Scientist: How does an antibody grip a protein face where greasy strand residues lie among charged loops? The target is a horse immunoglobulin V-set domain-containing protein.

Target: MGRVQGDMYVLLLTFWNLHIAAQLTVESVPPNGIQGKDILLLVSNLPANRLGYVWYKGDRVEPKLQIVSYIINTSEITPGTVYSGREKIYADGSLLFQNATPGDTGYYTLQVIKRTLLTEVGTGQLHVYKPVSKPSI

Starting Fv: VH: QVQLQESGPGLVKPSETLSLTCTVSGSSISRYFWHWVRQPPGKGLEGLGVIAFDDTIYYNSALMSRVTISKDNSKSQVSLKMSSLTAADTAVYYCARNELINYADVWGQGTTVTVSS VL: DIQMTQSPSSLSASLGDRVTISCSASQGISDNLNWYQQKPDGTVKLLIYYASSRQSGVPSRFSGSGSGTDYTLTISSLQPEDIATYYCQQHYMAIMTFGGGTKLEIK

Predicted complex (target, then binder):
Amino acid sequence: MGRVQGDMYVLLLTFWNLHIAAQLTVESVPPNGIQGKDILLLVSNLPANRLGYVWYKGDRVEPKLQIVSYIINTSEITPGTVYSGREKIYADGSLLFQNATPGDTGYYTLQVIKRTLLTEVGTGQLHVYKPVSKPSI
Amino acid sequence: QVQLQESGPGLVKPSETLSLTCTVSGSSISRYFWHWVRQPPGKGLEGLGVIAFDDTIYYNSALMSRVTISKDNSKSQVSLKMSSLTAADTAVYYCARNELINYADVWGQGTTVTVSS
Amino acid sequence: DIQMTQSPSSLSASLGDRVTISCSASQGISDNLNWYQQKPDGTVKLLIYYASSRQSGVPSRFSGSGSGTDYTLTISSLQPEDIATYYCQQHYMAIMTFGGGTKLEIK
């Protein structure tokens, strides 16, 4: 009884994940960052036959707000106009914010360039909070 | 300063093969996308093809049987060959550099090619 | 290939006029659309990229808008140096595909 319901629950979650997995996705890990800690923008559902990645600050592709680009074949990393020195890009396209600040809060957009020379775009949101102040007595 | 300079014959006979070279200075050609674009007299711009930094190539489907694009990293050159020329291939030919991000930020001055007997 | 339909093919306007040029793609291109200016001497210059982003050095009177299949270039106040032919271009596919062009003249 419980096994049959658990299997159906897993199948339903897998179906919903497969539906979402048809699209490039970006999510913050942890979902809520704390000032001074590292936060990862984790990339999922990458297309096959990738050539490179470009990250942008904001909710769209904006070359003036390019953070960093990455060429997969050579592992070449190129800082963009708004690179702060604290961002590290990985081979799977994920972007690490080292020593995050509240100013890092906002939207970030990944553009994945494929061997077909088509691109796929995913946008994620980063939240960085200050620690809560202790109450005064 | 990035500069693109197209060179090749100004006059070519029908049925012959056109060979054009785009010489790139001030930029690595092993990092960008390189386009050839043409413009017949009094008409609009027509993309001929693109070669990526890893030698992946895409051609305009209407012309792909006649067009060959290549590059030579050691010479900083991108080349176009087009076979079986007709008068309809008379045009100004441009090369252009695309950033990884899909816009042509640098164009050559263009070179005029006339296909005539 | 993606076909780009541009209108009007030619346009005559007075100095100071607001000018609007339309571009339609045969399929959705997700804002992967550029606008180029070609001066009478043949020089080609990028004006707008990703539908609405202005290239460095381009006057603020130029703006782009639209989404999906339908895009627009606007010149808010026409200047004498804006005499040119304007092309939209998709970059959703690897091959550049251009609209037919809009030749802009000043009355």

Colleague: It has to cover hydrophobic surface without stranding polar groups. All structures and outcomes here are computed, not measured. H: and L: mark the binder's heavy and light chains, unprefixed residues are the target's, and numbering is sequential along each chain.

Scientist: Would L:S53K/L:A94W be preferred over the starting design?

Colleague: No, the start is predicted to bind better and remains the running best. The edits add charge to CDR-L2 and bulk to CDR-L3, but neither design has a reliable pose to explain the result.

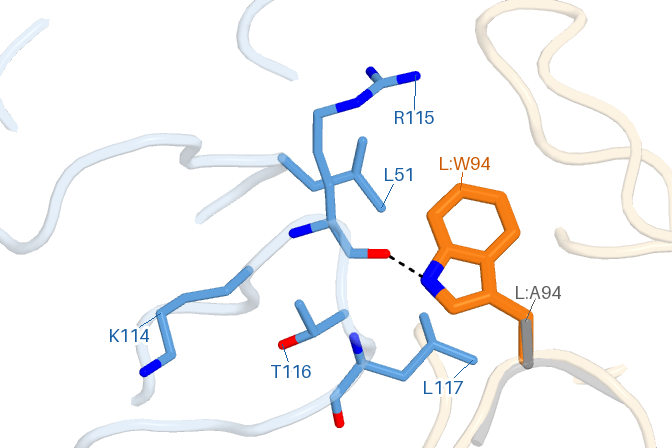
L:A94W near R115, T116 and L117, with the old binder overlaid on the new pose, the old side chain gray, the new orange and target residues blue. Each close-up shows one of several predicted models, with close polar atoms joined by dashes; the text goes by what most predictions agree on, which may be fewer bonds.

Scientist: Does H:N98A sacrifice binding strength?

Colleague: Yes, predicted strength falls. CDR-H3 loses an amide, but the pose stays too uncertain to say why that matters.

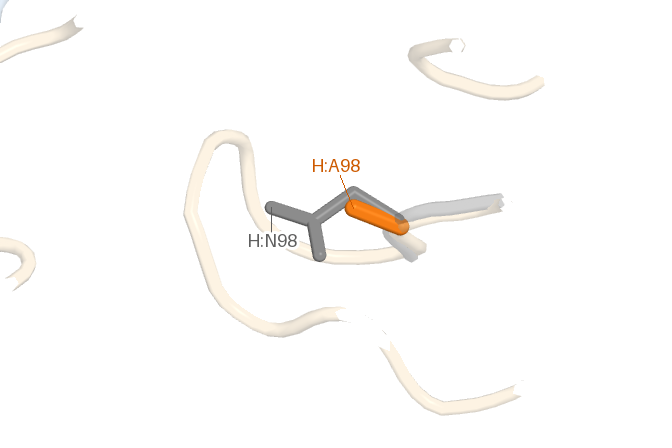
H:N98A, with the old binder overlaid on the new pose and no target residue close enough to draw.

Scientist: Is the interaction likely to be reinforced by H:D54Q/H:Y103H?

Colleague: No, it is expected to weaken. CDR-H2 loses a charge and CDR-H3 trades phenol for imidazole, again without trustworthy contacts.

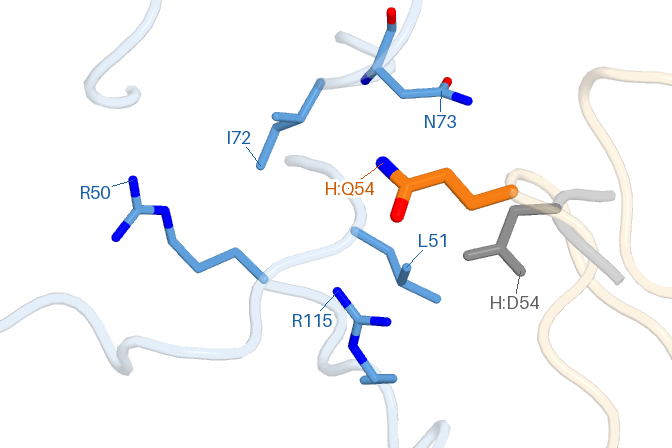
H:D54Q beside L51, N73 and R115.

Scientist: Would H:R31L/H:F33S/H:D54F/L:Y50S be preferred over the running best?

Colleague: No, the start binds better in the predictions. This mutant removes two charges and redistributes aromatic rings across three loops without settling the pose.

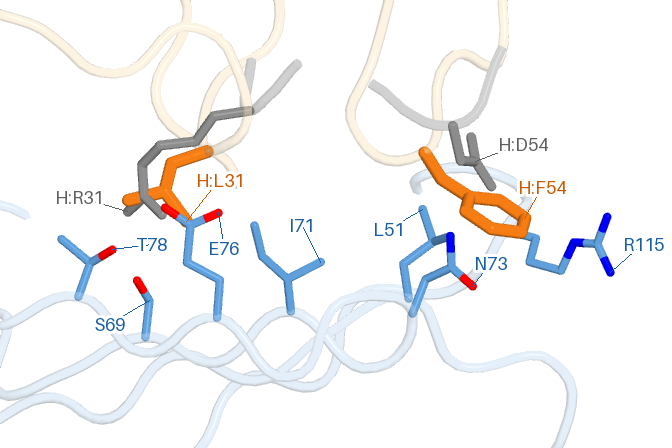
H:R31L/H:D54F with L51, I71, E76 and R115.

Scientist: Does H:F33W/L:Y50L cost binding strength?

Colleague: Yes, computed strength drops. CDR-H1 gets a larger ring and CDR-L2 loses one, but their placement is unresolved.

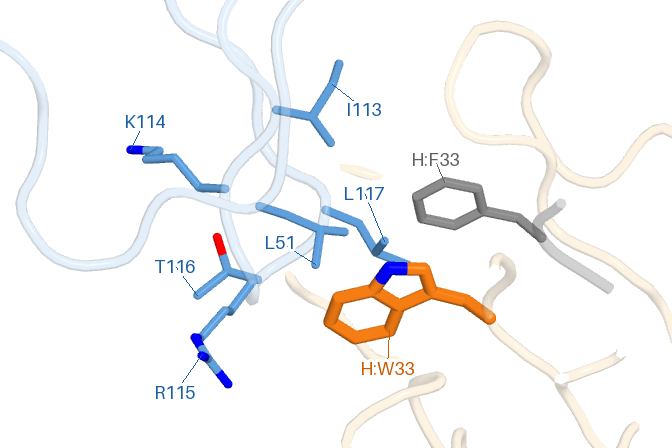
H:F33W near L51, I113 and L117.

Scientist: Is H:F53L/H:L100V likely to reinforce the interaction?

Colleague: No, it is predicted to undermine it, so the start stays. Hydrophobic side chains shrink in CDR-H2 and CDR-H3, with no dependable pose to interpret.

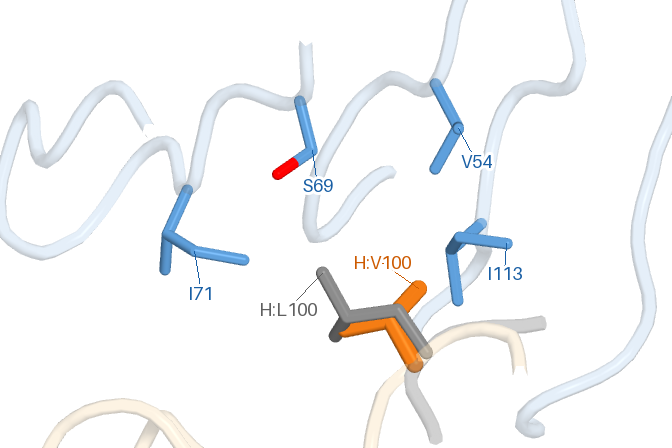
H:L100V among V54, S69, I71 and I113.

Scientist: Would H:F33L/H:A52P/H:Y58H be preferred for engaging the target?

Colleague: Yes, it is predicted to bind far better and becomes the running best. A credible pose now emerges, with H:L33 of CDR-H1 against L117. In CDR-H2, H:P52 grazes L51 and L117, while H:H58 rests on T116 and L117 and hydrogen-bonds to the R115 backbone. Smaller side chains and a stiffer loop may fit around L117 better, though no single edit can take the credit.

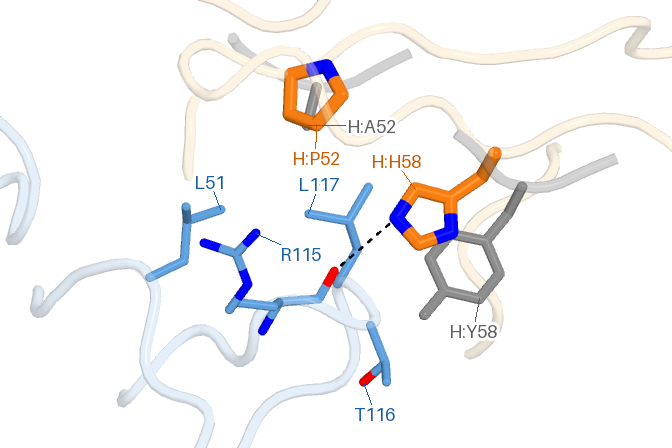
H:A52P/H:Y58H with L51, R115, T116 and L117.

Scientist: Does H:F53P sacrifice strength?

Colleague: No, predicted strength improves, and the edit is kept. Proline covers L51 and I71 as phenylalanine did, and its backbone gains a hydrogen bond to N73. H:S30 also bonds to E76, although CDR-L2 loses bonds to E62 and K64. The compact, rigid ring may shape CDR-H2 to this patch.

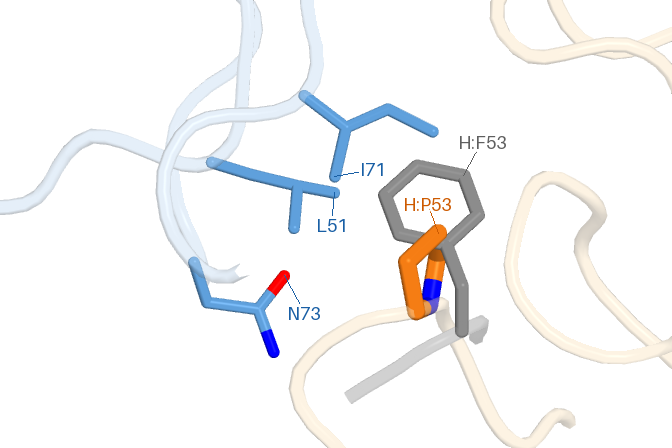
H:F53P beside L51, I71 and N73.

Scientist: Is the interaction likely to be reinforced by H:S30T/L:N32K?

Colleague: Yes, that is the prediction, and both carry forward. H:T30 keeps serine's hydrogen bond to E76. In CDR-L1, L:K32 bonds to T119 where asparagine had no lasting contact, and L:R54 regains its backbone bond to K64. Lysine's reach plausibly helps, but it is not tested alone.

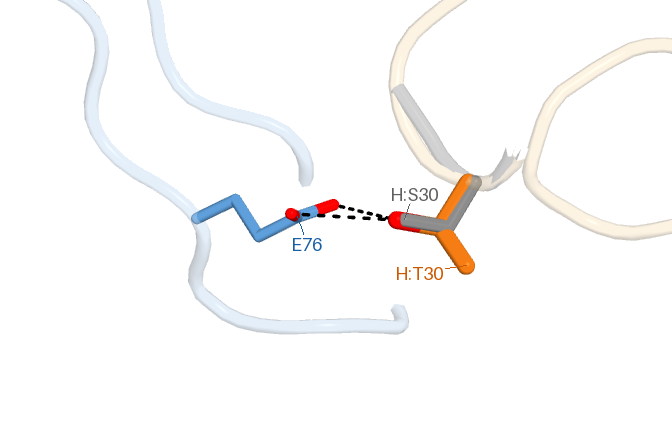
H:S30T beside E76.

Scientist: Would H:I101T/L:S53T be preferred over the running best?

Colleague: No, predicted binding is about the same, so neither edit is kept. H:101 in CDR-H3 shifts from P63 to V54, while L:53 goes from brushing E62, P63 and K64 to resting against K64. The changes may simply balance.

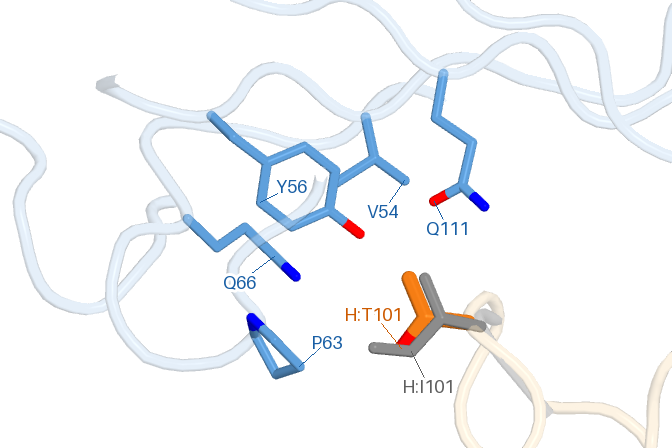
H:I101T with V54, Y56 and P63.

Scientist: Does H:P53Y give up binding strength?

Colleague: Yes, the predicted loss is large, so proline stays. Tyrosine still meets L51 and I71 and makes a backbone bond to N73, so local contacts do not explain it. Elsewhere CDR-H3 contacts rearrange and L:Y50 leaves P63. With phenylalanine also inferior to proline, I infer that this position prefers a small, constrained residue.

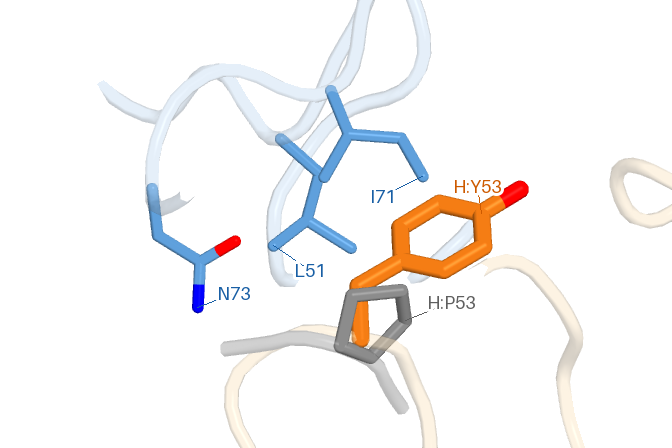
H:P53Y beside L51, I71 and N73.

Scientist: Is H:R31N/H:D54E likely to strengthen the interaction?

Colleague: No, modelled binding is far weaker, and the pair is dropped. H:N31 keeps arginine's contact with E76 and adds a hydrogen bond. H:E54 retains the R115 salt bridge but no longer nestles against that residue, and H:P53 loses L51. The longer acid may displace CDR-H2, or the missing arginine may matter.

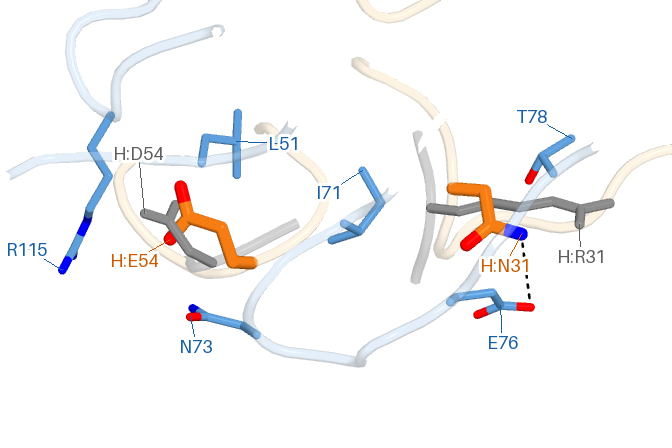
H:R31N/H:D54E with L51, N73, E76 and R115.

Scientist: Would H:I29L/H:A104M/L:D31N/L:S53T be the preferred binder?

Colleague: Yes, it is expected to bind better, and all four are kept. The first three positions have no persistent target contact before or after, and L:53 only skims the loop around K64. However, H:E99 gains a hydrogen bond to Q66, and H:I101 moves from P63 onto I113 and L117. The benefit may be indirect, through repositioning CDR-H3.

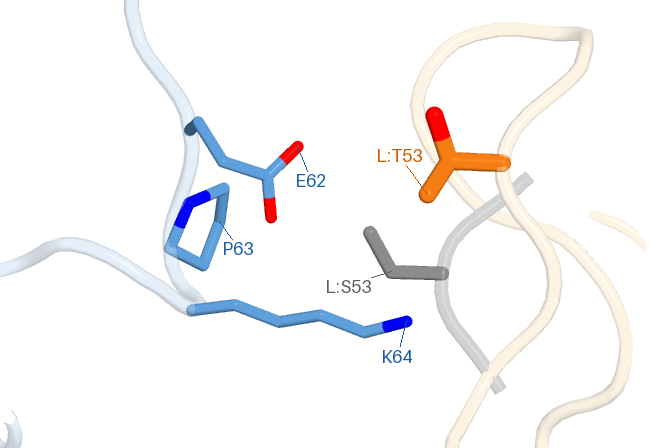
L:S53T near E62, P63 and K64.

Scientist: Does L:Y49D sacrifice strength?

Colleague: Yes, predicted binding weakens, so tyrosine stays. This framework residue hydrogen-bonds to E62 and lies across E62, P63 and K64, whereas aspartate scarcely reaches P63. The lost coverage probably hurts, and E62 may repel the new charge.

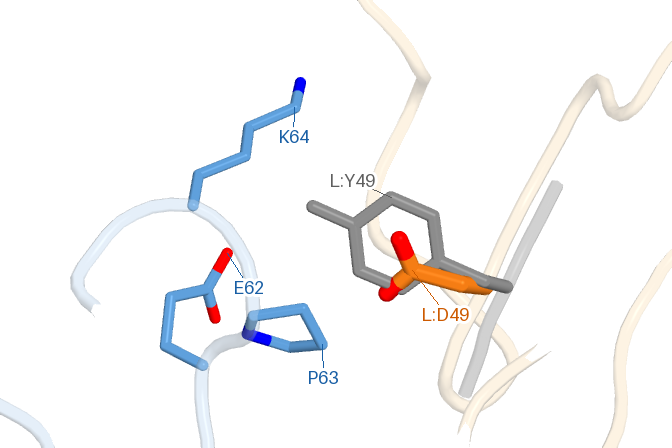
L:Y49D beside E62, P63 and K64.

Scientist: Is the interaction likely to be reinforced by H:S28R/H:I101T?

Colleague: Yes, computed binding improves, making this the running best. Serine hardly touched E76, but H:R28 in CDR-H1 lies along E76 and T78, forming a salt bridge with the first and a hydrogen bond with the second. H:T101 keeps I113 and L117 but loses T119, and L:Y50 leaves P63. The new arginine contacts could outweigh those losses, though the edits are not separated.

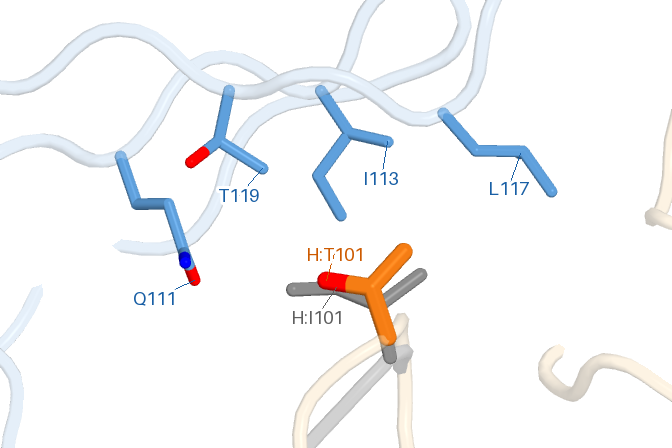
H:I101T with Q111, I113, L117 and T119.

Scientist: Would H:R28S/H:E99P be preferred over the running best?

Colleague: No, the running best is predicted to bind better and stays. H:28 loses E76 and T78, and proline at H:99 loses the Q66 bond. H:R31 abandons Q66 and S69 for a salt bridge with E76, apparently too little compensation.

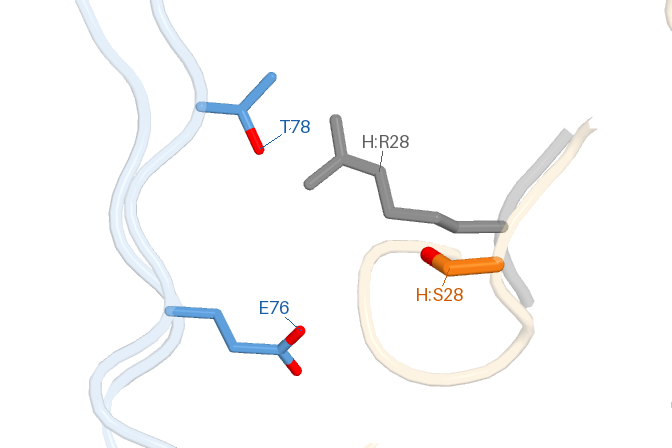
H:R28S beside E76 and T78.

Scientist: Does H:V50F/H:T56Y/L:Y49R sacrifice binding strength?

Colleague: Yes, predicted strength falls sharply, and the mutant is discarded. In CDR-H2, H:F50 presses on L117, which valine only grazed, while H:Y56 loses threonine's faint contact with R115. L:R49 gives up tyrosine's hold on E62 and K64 and merely brushes P63. H:R28 also loses T78, and H:P52 loses L117. Crowding near L117 and the missing tyrosine may both contribute.

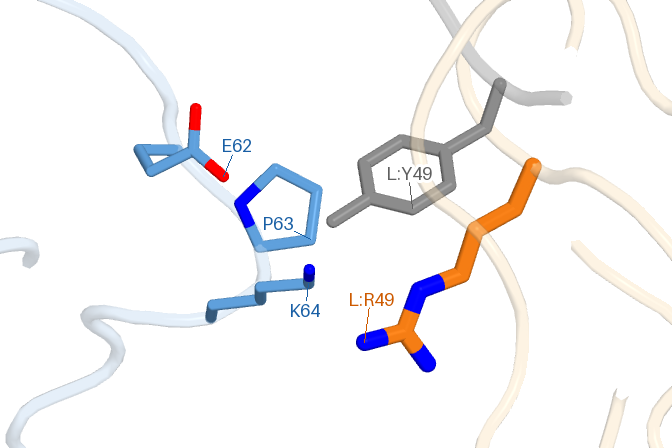
L:Y49R beside E62, P63 and K64.

Scientist: Which design is best overall?

Colleague: The one completed by H:S28R/H:I101T, which has a confidently modelled interface and is predicted to bind far better than the start.

Its sequence: VH: QVQLQESGPGLVKPSETLSLTCTVSGSRLTRYLWHWVRQPPGKGLEGLGVIPPDDTIHYNSALMSRVTISKDNSKSQVSLKMSSLTAADTAVYYCARNELTNYMDVWGQGTTVTVSS VL: DIQMTQSPSSLSASLGDRVTISCSASQGISNKLNWYQQKPDGTVKLLIYYASTRQSGVPSRFSGSGSGTDYTLTISSLQPEDIATYYCQQHYMAIMTFGGGTKLEIK

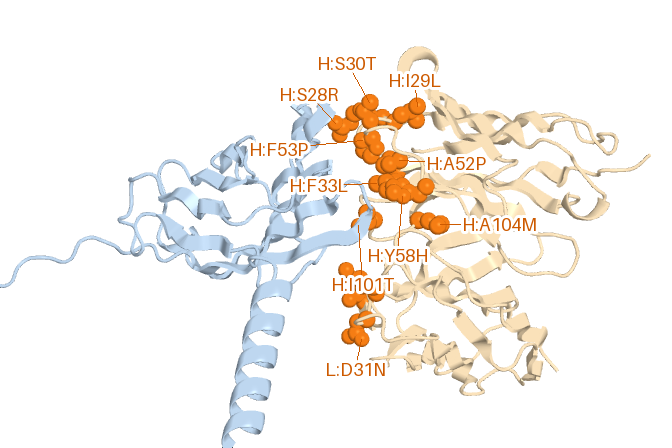
The final complex, with the target pale blue, the binder pale orange and side chains that differ from the start as orange spheres.

Scientist: What does this target want from a binder?

Colleague: The predictions favor modestly sized side chains over the hydrophobic strands. H:L33, H:P52, H:H58, H:T101 and L:A94 surround L117, H:P53 covers L51 and I71, and H:L100 meets V54 and I113.

Around that core they favor matched polar partners: H:R28 and H:T30 for E76, the short acid H:D54 for R115, H:R31 and H:E99 for Q66, and L:K32 for T119. The loop from V61 to K64 takes aromatic cover from L:Y49, L:Y50 and H:Y103.

They disfavor an aromatic ring at H:53 and aspartate at L:49, the clearest lessons because single edits isolate them. More tentatively, they argue against arginine at L:49, lengthening H:D54, adding bulk beside L117, or stripping away the partners of E76 and Q66.